Engineer: A methionine in one of the target's helices lies against both chains of this antibody Fv. The target is a DUF2147 domain-containing protein from Bacteroidota, possibly just one domain of it.

Target: MKHLFFAVTILLVSANTFAQKFAPEQIIGVWKSEDYKIEFFKDGDSYAAKLLWSKDMFEADGKTSKKDDNNPDESLRDRPRQGITHITGLVYDDGEYLNGKLYSVQDGNTYGFKAELNEVDKLETRGYKGVPMLGKTVHWTRVP

Starting Fv: VH: QVQLQESGAELVRPGASVKLSCKASGYTFPVALMNWVKQRPGQGLEWIGNILTENGDTNYNQKFKDKATLTVDKSSNTAYIQLSSPTSEDSAVYYCTRLEYDNEYWGQGTTLTVSA VL: DIQLTQSPALMSASPGEKVTMTCSASSSRYYLYWYQQKPRSSPKPWIYLTSVLESGVPARFSGSGSGTSYSLTISSMEAEDAATYYCQQTKSTRWTFGGGTKLELK

The two are predicted to dock like this:
């Protein structure tokens, strides 16, 4: 009884002492938030994401994607918002995805972007210009 | 959009404390980070520090921690820098900047001259 | 503390020449920022997030780099590009500026 309890206690303590760091490729796949659905994929040595859906993405017919009409590059304004690669350049470093850029179809601005997996199915991202403290955080769940 | 109105040029004697102001007007976002930057004649840019308008939290460049005091008056949307015991080394243009979530604004600069 | 070293301190270029100036960081960065300053004027934000041009910046400008090595390039010099350019980094809201590169029209 005493030795069994100590062995179980040691195993539980050992399991509790390991830091959770997820493999870099665990960000790959489809993620949703309240207002967005995106798909992360590997792009060379970095990670990128496509915009699959957003709350206000469609024209009144509910099927035609709105155009990227706020884009500062006039040649891109006629493209549909759906399917653009709007997140680029994320580099995995010790449990974080850093150095990213987020293009927002809502305002046409480009923001700095970083991400972190809190669980295999929970992702936290932050978009910011200048400093992260002034930025906005989004919480995501994995779409199976 | 946002305009920064800085106090006018100052001429002070060594040791006489001085306080420069930077008022934000126009359509301002309530939470902002105000930075102060020093530039002596013919020299580069030196970051002095910043202050968060929401709560007054400050960060200072170690070089300026005993020289500069940053404050903000939230009701007037005005940031201040106070320079203690000025010397000729403090003669410079002082810029205020306002960093909002999506934009960065710079004032025109305030010239401070410290003369004997 | 992060140190930024700009090279060269002073350079000149004729109209139409390609201009490249560099900014070296004492430790690895993810983003670098550039400012343009003309005499008797405040610095203007010019390039942010290493490579994104601020609104109104001519397309002949570009920024690049990663880690500790960054550059600003002008594909074809114009008279109005004569100015001093500063690189800048931010870490935990704290700013560091490079020493500047003064670009003169030859």
């Amino acid at each position: 009884m005493k030795h069994l309890f100590f062995a179980v206690t040691i195993l539980l303590v050992s399991a509790n002492t390991f830091a959770q760091k997820f493999a870099p490729e665990q960000i790959i796949g489809v993620w949703k938030s309240e207002d967005y659905k995106i798909e992360f994929f590997k792009d060379g040595d970095s990670y990128a994401a496509k915009l699959l859906w957003s709350k206000d993405m469609f024209e009144a017919d509910g099927k035609t994607s709105k155009k990227d009409d706020n884009n500062p590059d006039e040649s891109l304004r006629d493209r549909p918002r759906q399917g653009i690669t709007h997140i680029t350049g994320l580099v995995y470093d010790d449990g974080e995805y850093l150095n990213g850029k987020l293009y927002s179809v809502q305002d046409g601005n480009t923001y700095g972007f970083k991400a972190e997996l809190n669980e295999v199915d929970k992702l936290e991202t932050r978009g910011y210009k200048g400093v992260p403290m002034l930025g906005k955080t989004v919480h995501w769940t994995r779409v199976p | 959009q946002v305009q920064l109105q800085e106090s006018g040029a100052e001429l002070v004697r060594p040791g006489a404390s001085v306080k420069l102001s930077c008022k934000a007007s126009g359509y301002t976002f309530p939470v902002a980070l105000m930075n102060w930057v020093k530039q002596r004649p013919g020299q580069g840019l030196e970051w002095i520090g910043n202050i968060l308008t929401e709560n007054g939290d400050t960060n200072y460049n170690q070089k300026f921690k005993d020289k500069a005091t940053l404050t903000v008056d939230k009701s007037s949307n005005t940031a201040y820098i106070q320079l203690s015991s000025p010397t000729s080394e403090d003669s410079a243009v002082y810029y205020c900047t306002r960093l909002e979530y999506d934009n960065e604004y710079w004032g025109q600069g305030t010239t401070l001259t410290v003369s004997a | 503390d992060i140190q930024l070293t700009q090279s060269p301190a002073l350079m000149s270029a004729s109209p139409g020449e390609k201009v490249t100036m560099t900014c070296s960081a004492s430790s690895s960065r993810y983003y670098l920022y550039w400012y343009q300053q003309k005499p008797r004027s405040s610095p203007k934000p010019w390039i942010y997030l290493t490579s994104v041009l601020e609104s109104g910046v001519p397309a002949r400008f570009s920024g690049s780099g990663s880690g500790t090595s960054y550059s600003l390039t002008i594909s074809s010099m114009e008279a109005e590009d004569a100015a001093t350019y500063y690189c800048q980094q931010t870490k935990s809201t704290r700013w560091t500026f490079g020493g500047g590169t003064k670009l003169e029209l030859k």

Analyst: That is M133, numbering sequentially along each chain rather than by an antibody scheme. Every structure and binding effect here is a computed prediction, not a measurement.

Engineer: What happens with heavy L to K at position 52, light Y to W at 30 and light Y to W at 48?

Analyst: Heavy L52 rests on target M133. Light Y30 hydrogen-bonds to D93 and touches L98 and N99, while light Y48, a framework residue, bonds to the T110 backbone and lies against K129. Predicted binding is reduced. The pose shifts and none of the replacements keeps a stable contact, so blame is hard to assign.

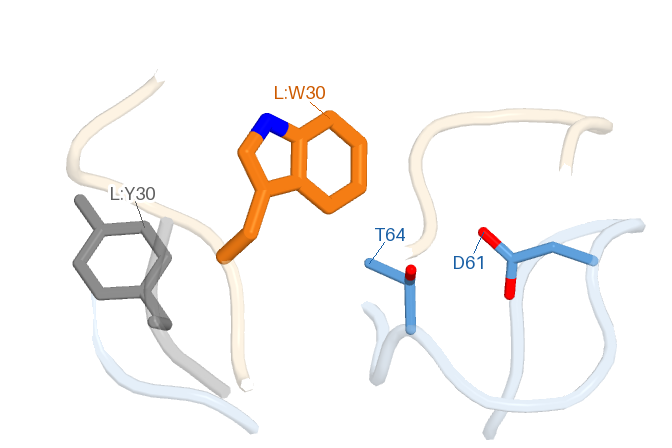
Light Y to W at 30 with target D61 and T64, the old binder overlaid on the new pose (old side chain gray, new orange, target blue). In every panel, a dashed line is a polar contact in that particular model; some don't hold up in repeat predictions, and the text doesn't count them.

Engineer: And heavy L to E at 99 with light S to D at 51?

Analyst: Heavy L99, in CDR-H3, contacts target G130, V131 and L134; light S51, in CDR-L2, hydrogen-bonds to K101. This mutant is a better predicted binder and becomes the parent. D51 forms a salt bridge with K101, while E99 only grazes V131 and L134. The charge pair is a plausible cause, though neither substitution is isolated.

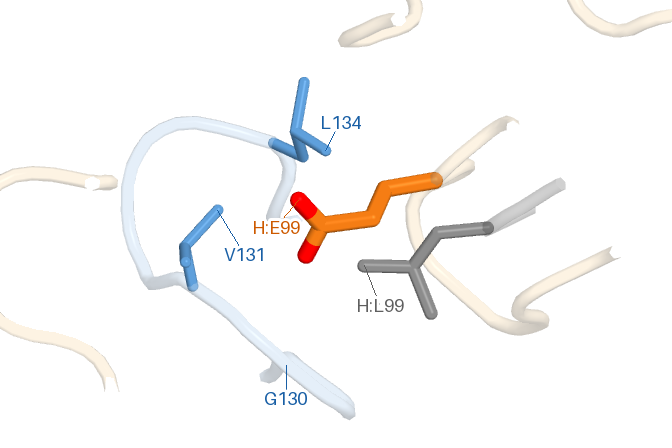
Heavy L to E at 99 with target G130, V131 and L134.

Engineer: What about heavy E to V at 99, light Y to I at 30 and light T to Y at 93?

Analyst: Heavy E99 and light Y30 sit as described, and light T93, in CDR-L3, touches target M133. Predicted binding is greatly reduced. Y93 reaches V131 and M133, but I30 loses the D93 bond, V99 makes little contact, and heavy L33 leaves M133 and L134. The bulky tyrosine may displace that packing.

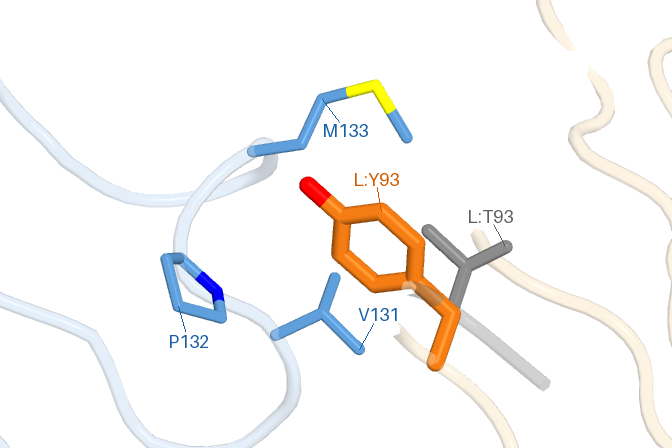
Light T to Y at 93 with target V131, P132 and M133.

Engineer: Suppose we take heavy A to F at 32, light L to V at 49 and light V to I at 52.

Analyst: Heavy A32 skims target L134. In CDR-L2, L49 covers T110 through G112, and V52 touches K101 and T110. The set is predicted to be tolerated, with no gain, so the parent stays. F32 still only skims L134, V49 meets K101 and G112, and I52 keeps valine's partners. Similar aliphatic side chains seem to serve in CDR-L2.

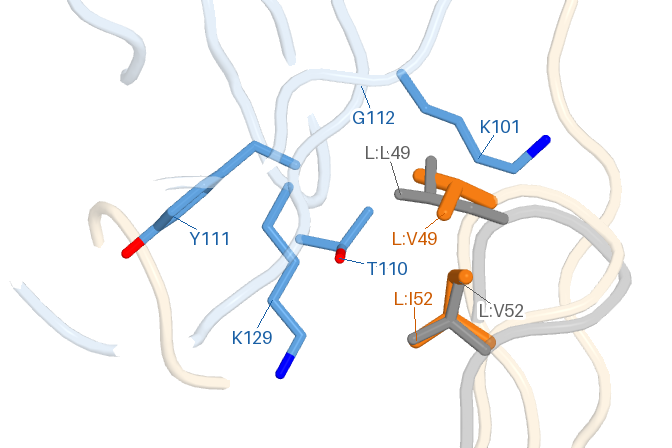
Light L to V at 49 and V to I at 52 with target K101, T110, Y111 and G112.

Engineer: How about heavy D to V at 102 and light Y to K at 48?

Analyst: Heavy D102 brushes target Y111 and K129; light Y48 holds T110 and K129. The pair is predicted to be severely damaging. V102 lies against Y111, and K48 keeps the backbone bond but brings positive charge near K129. Repulsion, along with the lost acid, could explain it.

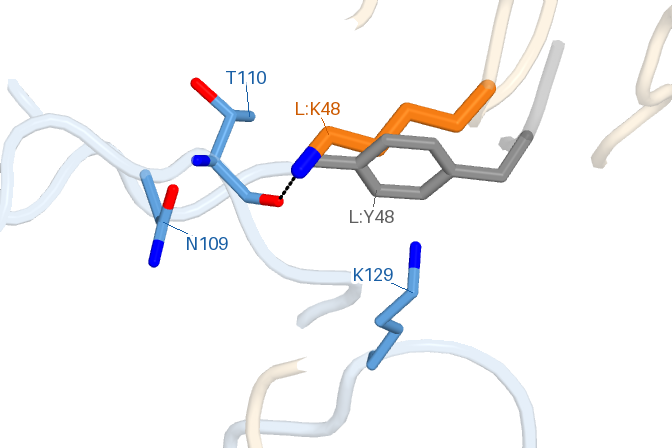
Light Y to K at 48 with target N109, T110 and K129.

Engineer: What does light Y to F at 31 do?

Analyst: This CDR-L1 tyrosine contacts target N99, G112 and Y128 and hydrogen-bonds to the G100 backbone. Predicted binding is improved, giving a new parent. F31 sits against N99, K101 and Y128, while neighbouring Y30 releases D93 and L98. Perhaps the hydroxyl's bond does not repay the cost of taking it out of water.

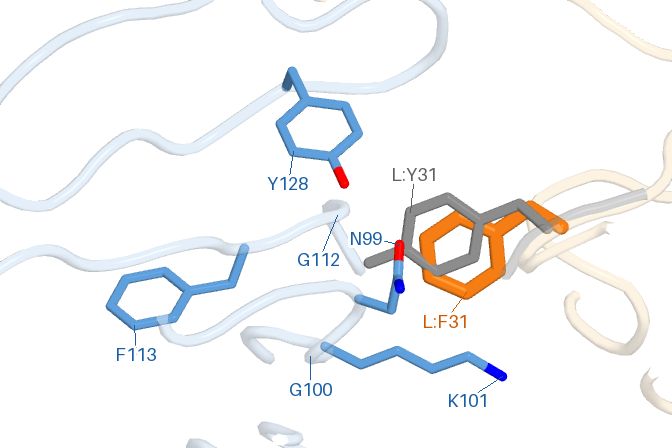
Light Y to F at 31 with target N99, G100, G112 and Y128.

Engineer: Then heavy D to E at 102 with light L to F at 49?

Analyst: Heavy D102 touches target Y111 and has a backbone bond with K129. Light L49 covers T110 through G112, its backbone bonding to K101. The mutant is a poorer predicted binder. E102 approaches the like-charged target D107, and F49 spreads onto Y128 and K129 as light F31 loses Y128. Repulsion or crowding may be responsible.

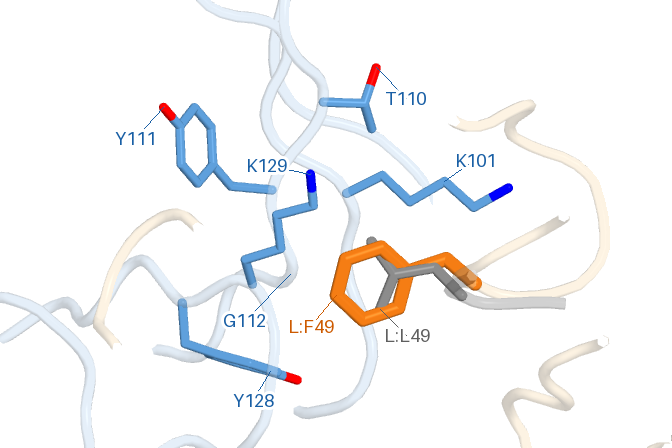
Light L to F at 49 with target T110, Y111, G112, Y128 and K129.

Engineer: And heavy L to I at 33 with light Y to W at 33?

Analyst: Heavy L33, in CDR-H1, lies against target M133 and L134; light Y33 hydrogen-bonds to the G130 backbone. Together these are predicted to be damaging. I33 keeps both partners, whereas W33 touches G130 without the bond, which may be the cost.

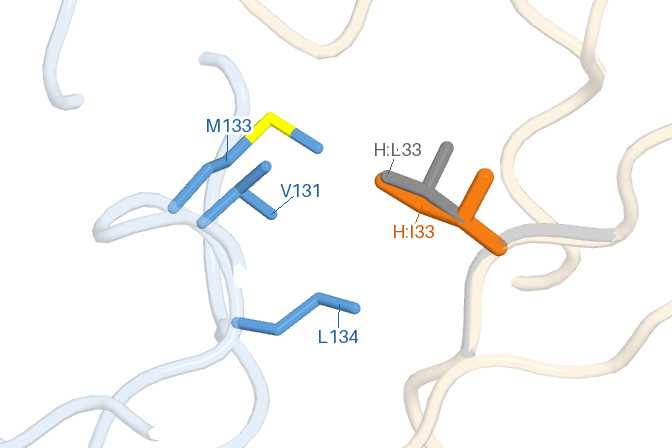
Heavy L to I at 33 with target V131, M133 and L134, the old binder overlaid on the new pose.

Engineer: What of light Y to R at 30, T to F at 90 and S to G at 92?

Analyst: Y30 now touches only target N99. In CDR-L3, T90 meets V131 and S92 has no lasting partner. The combination is predicted to be advantageous and becomes the parent. R30 contacts L98 and N99, despite nearing the positive K114; F90 covers G130 and V131; G92 grazes V131. Broader nonpolar packing may help, but the credit cannot be divided.

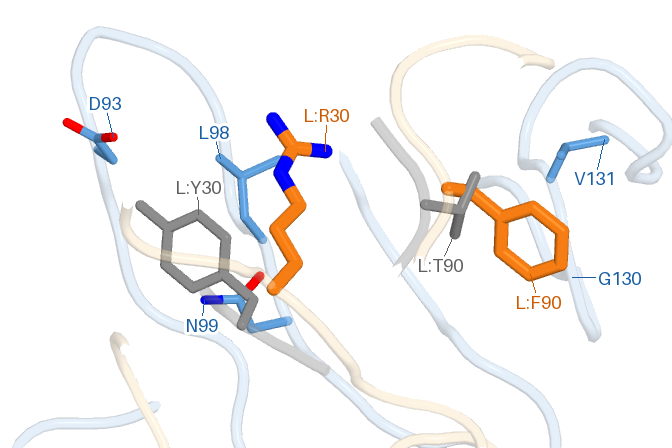
Light Y to R at 30 and T to F at 90 with target L98, N99, G130 and V131.

Engineer: How does light Y to I at 48 fare?

Analyst: Y48 still bonds to the target's T110 backbone and leans on K129. Predicted binding is reduced. I48 keeps the K129 contact but cannot form that bond, and light E54 loses its salt bridge with K129. Tyrosine probably suits this spot by offering both a ring and a hydroxyl.

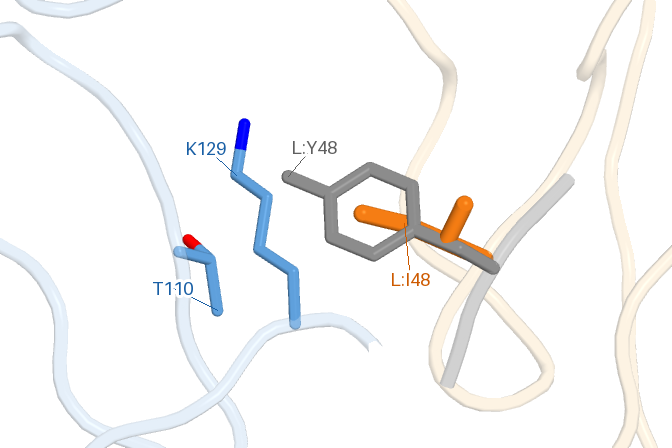
Light Y to I at 48 with target T110 and K129.

Engineer: And heavy E to R at 99?

Analyst: E99 only brushes target V131 and L134. Arginine makes a poorer predicted binder. It lies against L134, but light Y33 loses its packing on G130 and light E54 its salt bridge. A long cation may unsettle the loop carrying K129.

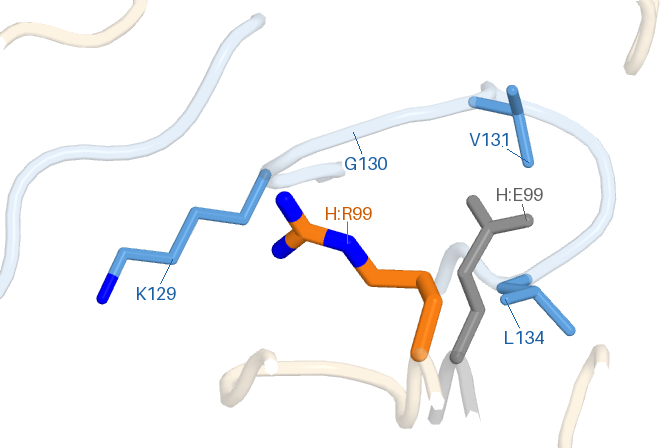
Heavy E to R at 99 with target K129, G130, V131 and L134.

Engineer: What about light E to Y at 54?

Analyst: E54, in CDR-L2, supplies that bridge to target K129. Predicted binding is essentially unchanged, and the parent stays. Y54 finds no stable partner, while heavy D102 gains a backbone bond with K129. The bridge appears dispensable, so its loss alone probably does not explain the previous two mutants.

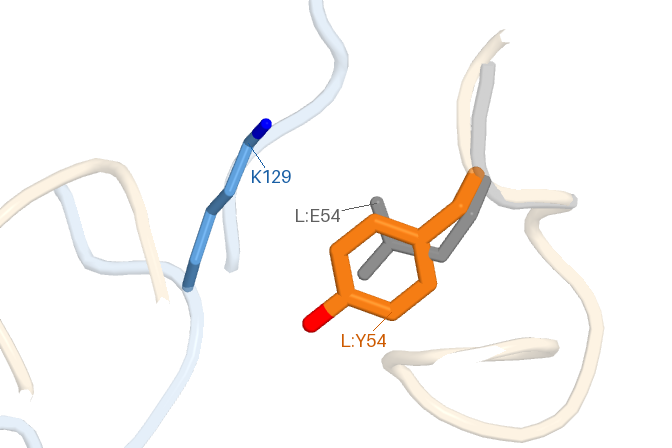
Light E to Y at 54 with target K129.

Engineer: Suppose heavy L to I at 33 comes with light Y to A at 33.

Analyst: Heavy L33 contacts target M133 and L134; light Y33 now bonds to the K129 backbone and rests on G130. Predicted binding is reduced. I33 keeps only L134, and A33 loses steady contact. Tyrosine's reach may matter, but both mutants at light 33 share the heavy isoleucine, which could be the cause.

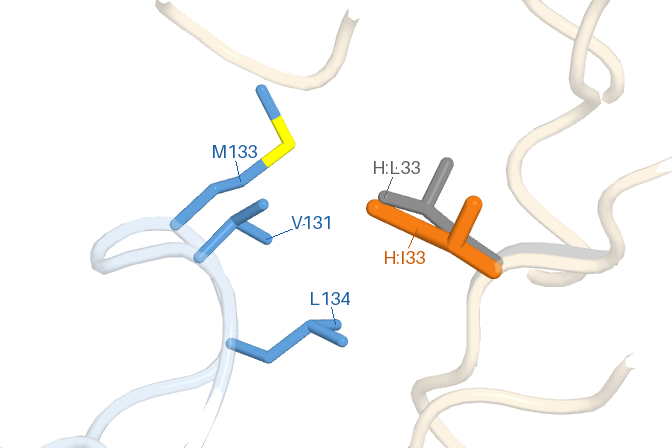
Heavy L to I at 33 with target V131, M133 and L134.

Engineer: Next, heavy Y to T at 101, heavy D to T at 102 and light Y to E at 48?

Analyst: Heavy Y101 lies against target K136, heavy D102 against Y111, and light Y48 holds T110 and K129. This is a far poorer predicted binder. T101 bonds to the L134 backbone and touches G135, T102 keeps Y111, and E48 forms a salt bridge with K129. Those polar gains apparently cannot replace two rings, the T110 bond and light Y33's contacts, which also disappear.

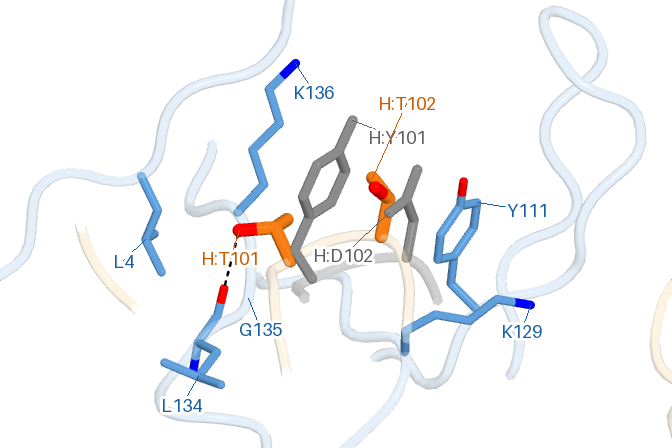
Heavy Y to T at 101 and D to T at 102 with target Y111, L134, G135 and K136.

Engineer: And heavy Y to G at 101, light L to K at 49 and light D to A at 51?

Analyst: Heavy Y101 contacts target K136, light L49 covers T110 through G112, and light D51 pairs with K101. Predicted binding is sharply reduced. The pose is too uncertain to read new contacts from. Losing a ring and an acid while adding lysine near K101 could all contribute.

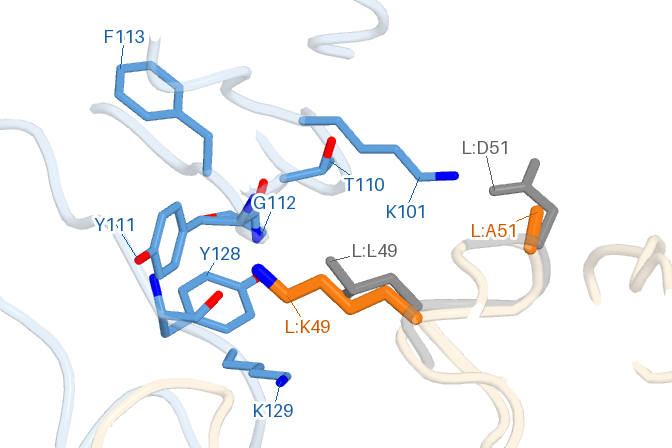
Light L to K at 49 and D to A at 51 with target K101, T110, Y111 and G112, the mutant overlaid on the parent's pose.

Engineer: Which design comes out best?

Analyst: The one carrying heavy E99 and light R30, F31, D51, F90 and G92. It is a far better predicted binder than the start, with a confidently modelled interface.

Final Fv: VH: QVQLQESGAELVRPGASVKLSCKASGYTFPVALMNWVKQRPGQGLEWIGNILTENGDTNYNQKFKDKATLTVDKSSNTAYIQLSSPTSEDSAVYYCTREEYDNEYWGQGTTLTVSA VL: DIQLTQSPALMSASPGEKVTMTCSASSSRRFLYWYQQKPRSSPKPWIYLTDVLESGVPARFSGSGSGTSYSLTISSMEAEDAATYYCQQFKGTRWTFGGGTKLELK

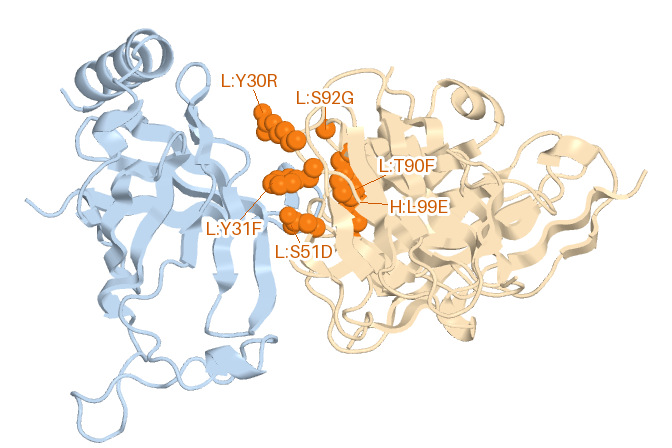
The final complex, target pale blue and binder pale orange, with side chains that differ from the start as orange spheres.

Engineer: So what does this target want?

Analyst: The predictions favor nonpolar cover for target G130, V131, M133 and L134, from light F90 and heavy L33, with a small light T93 alongside. Along the strands, they favor phenylalanine at light 31, an aliphatic residue at light 49 and 52, and an acid at light 51 facing K101. They support keeping tyrosines at light 33 and 48 for bonds to the target's backbone, heavy Y101 against K136, and heavy D102 beside Y111. Light 54 is more forgiving.

They disfavor positive charge at heavy 99 and light 48 or 49, and large rings at light 49 or 93, though a cation is accommodated at light 30. Only the preferences for light F31, light Y48 over isoleucine and heavy E99 over arginine, and the tolerance at light 54, rest on single substitutions; the rest is inferred from combinations.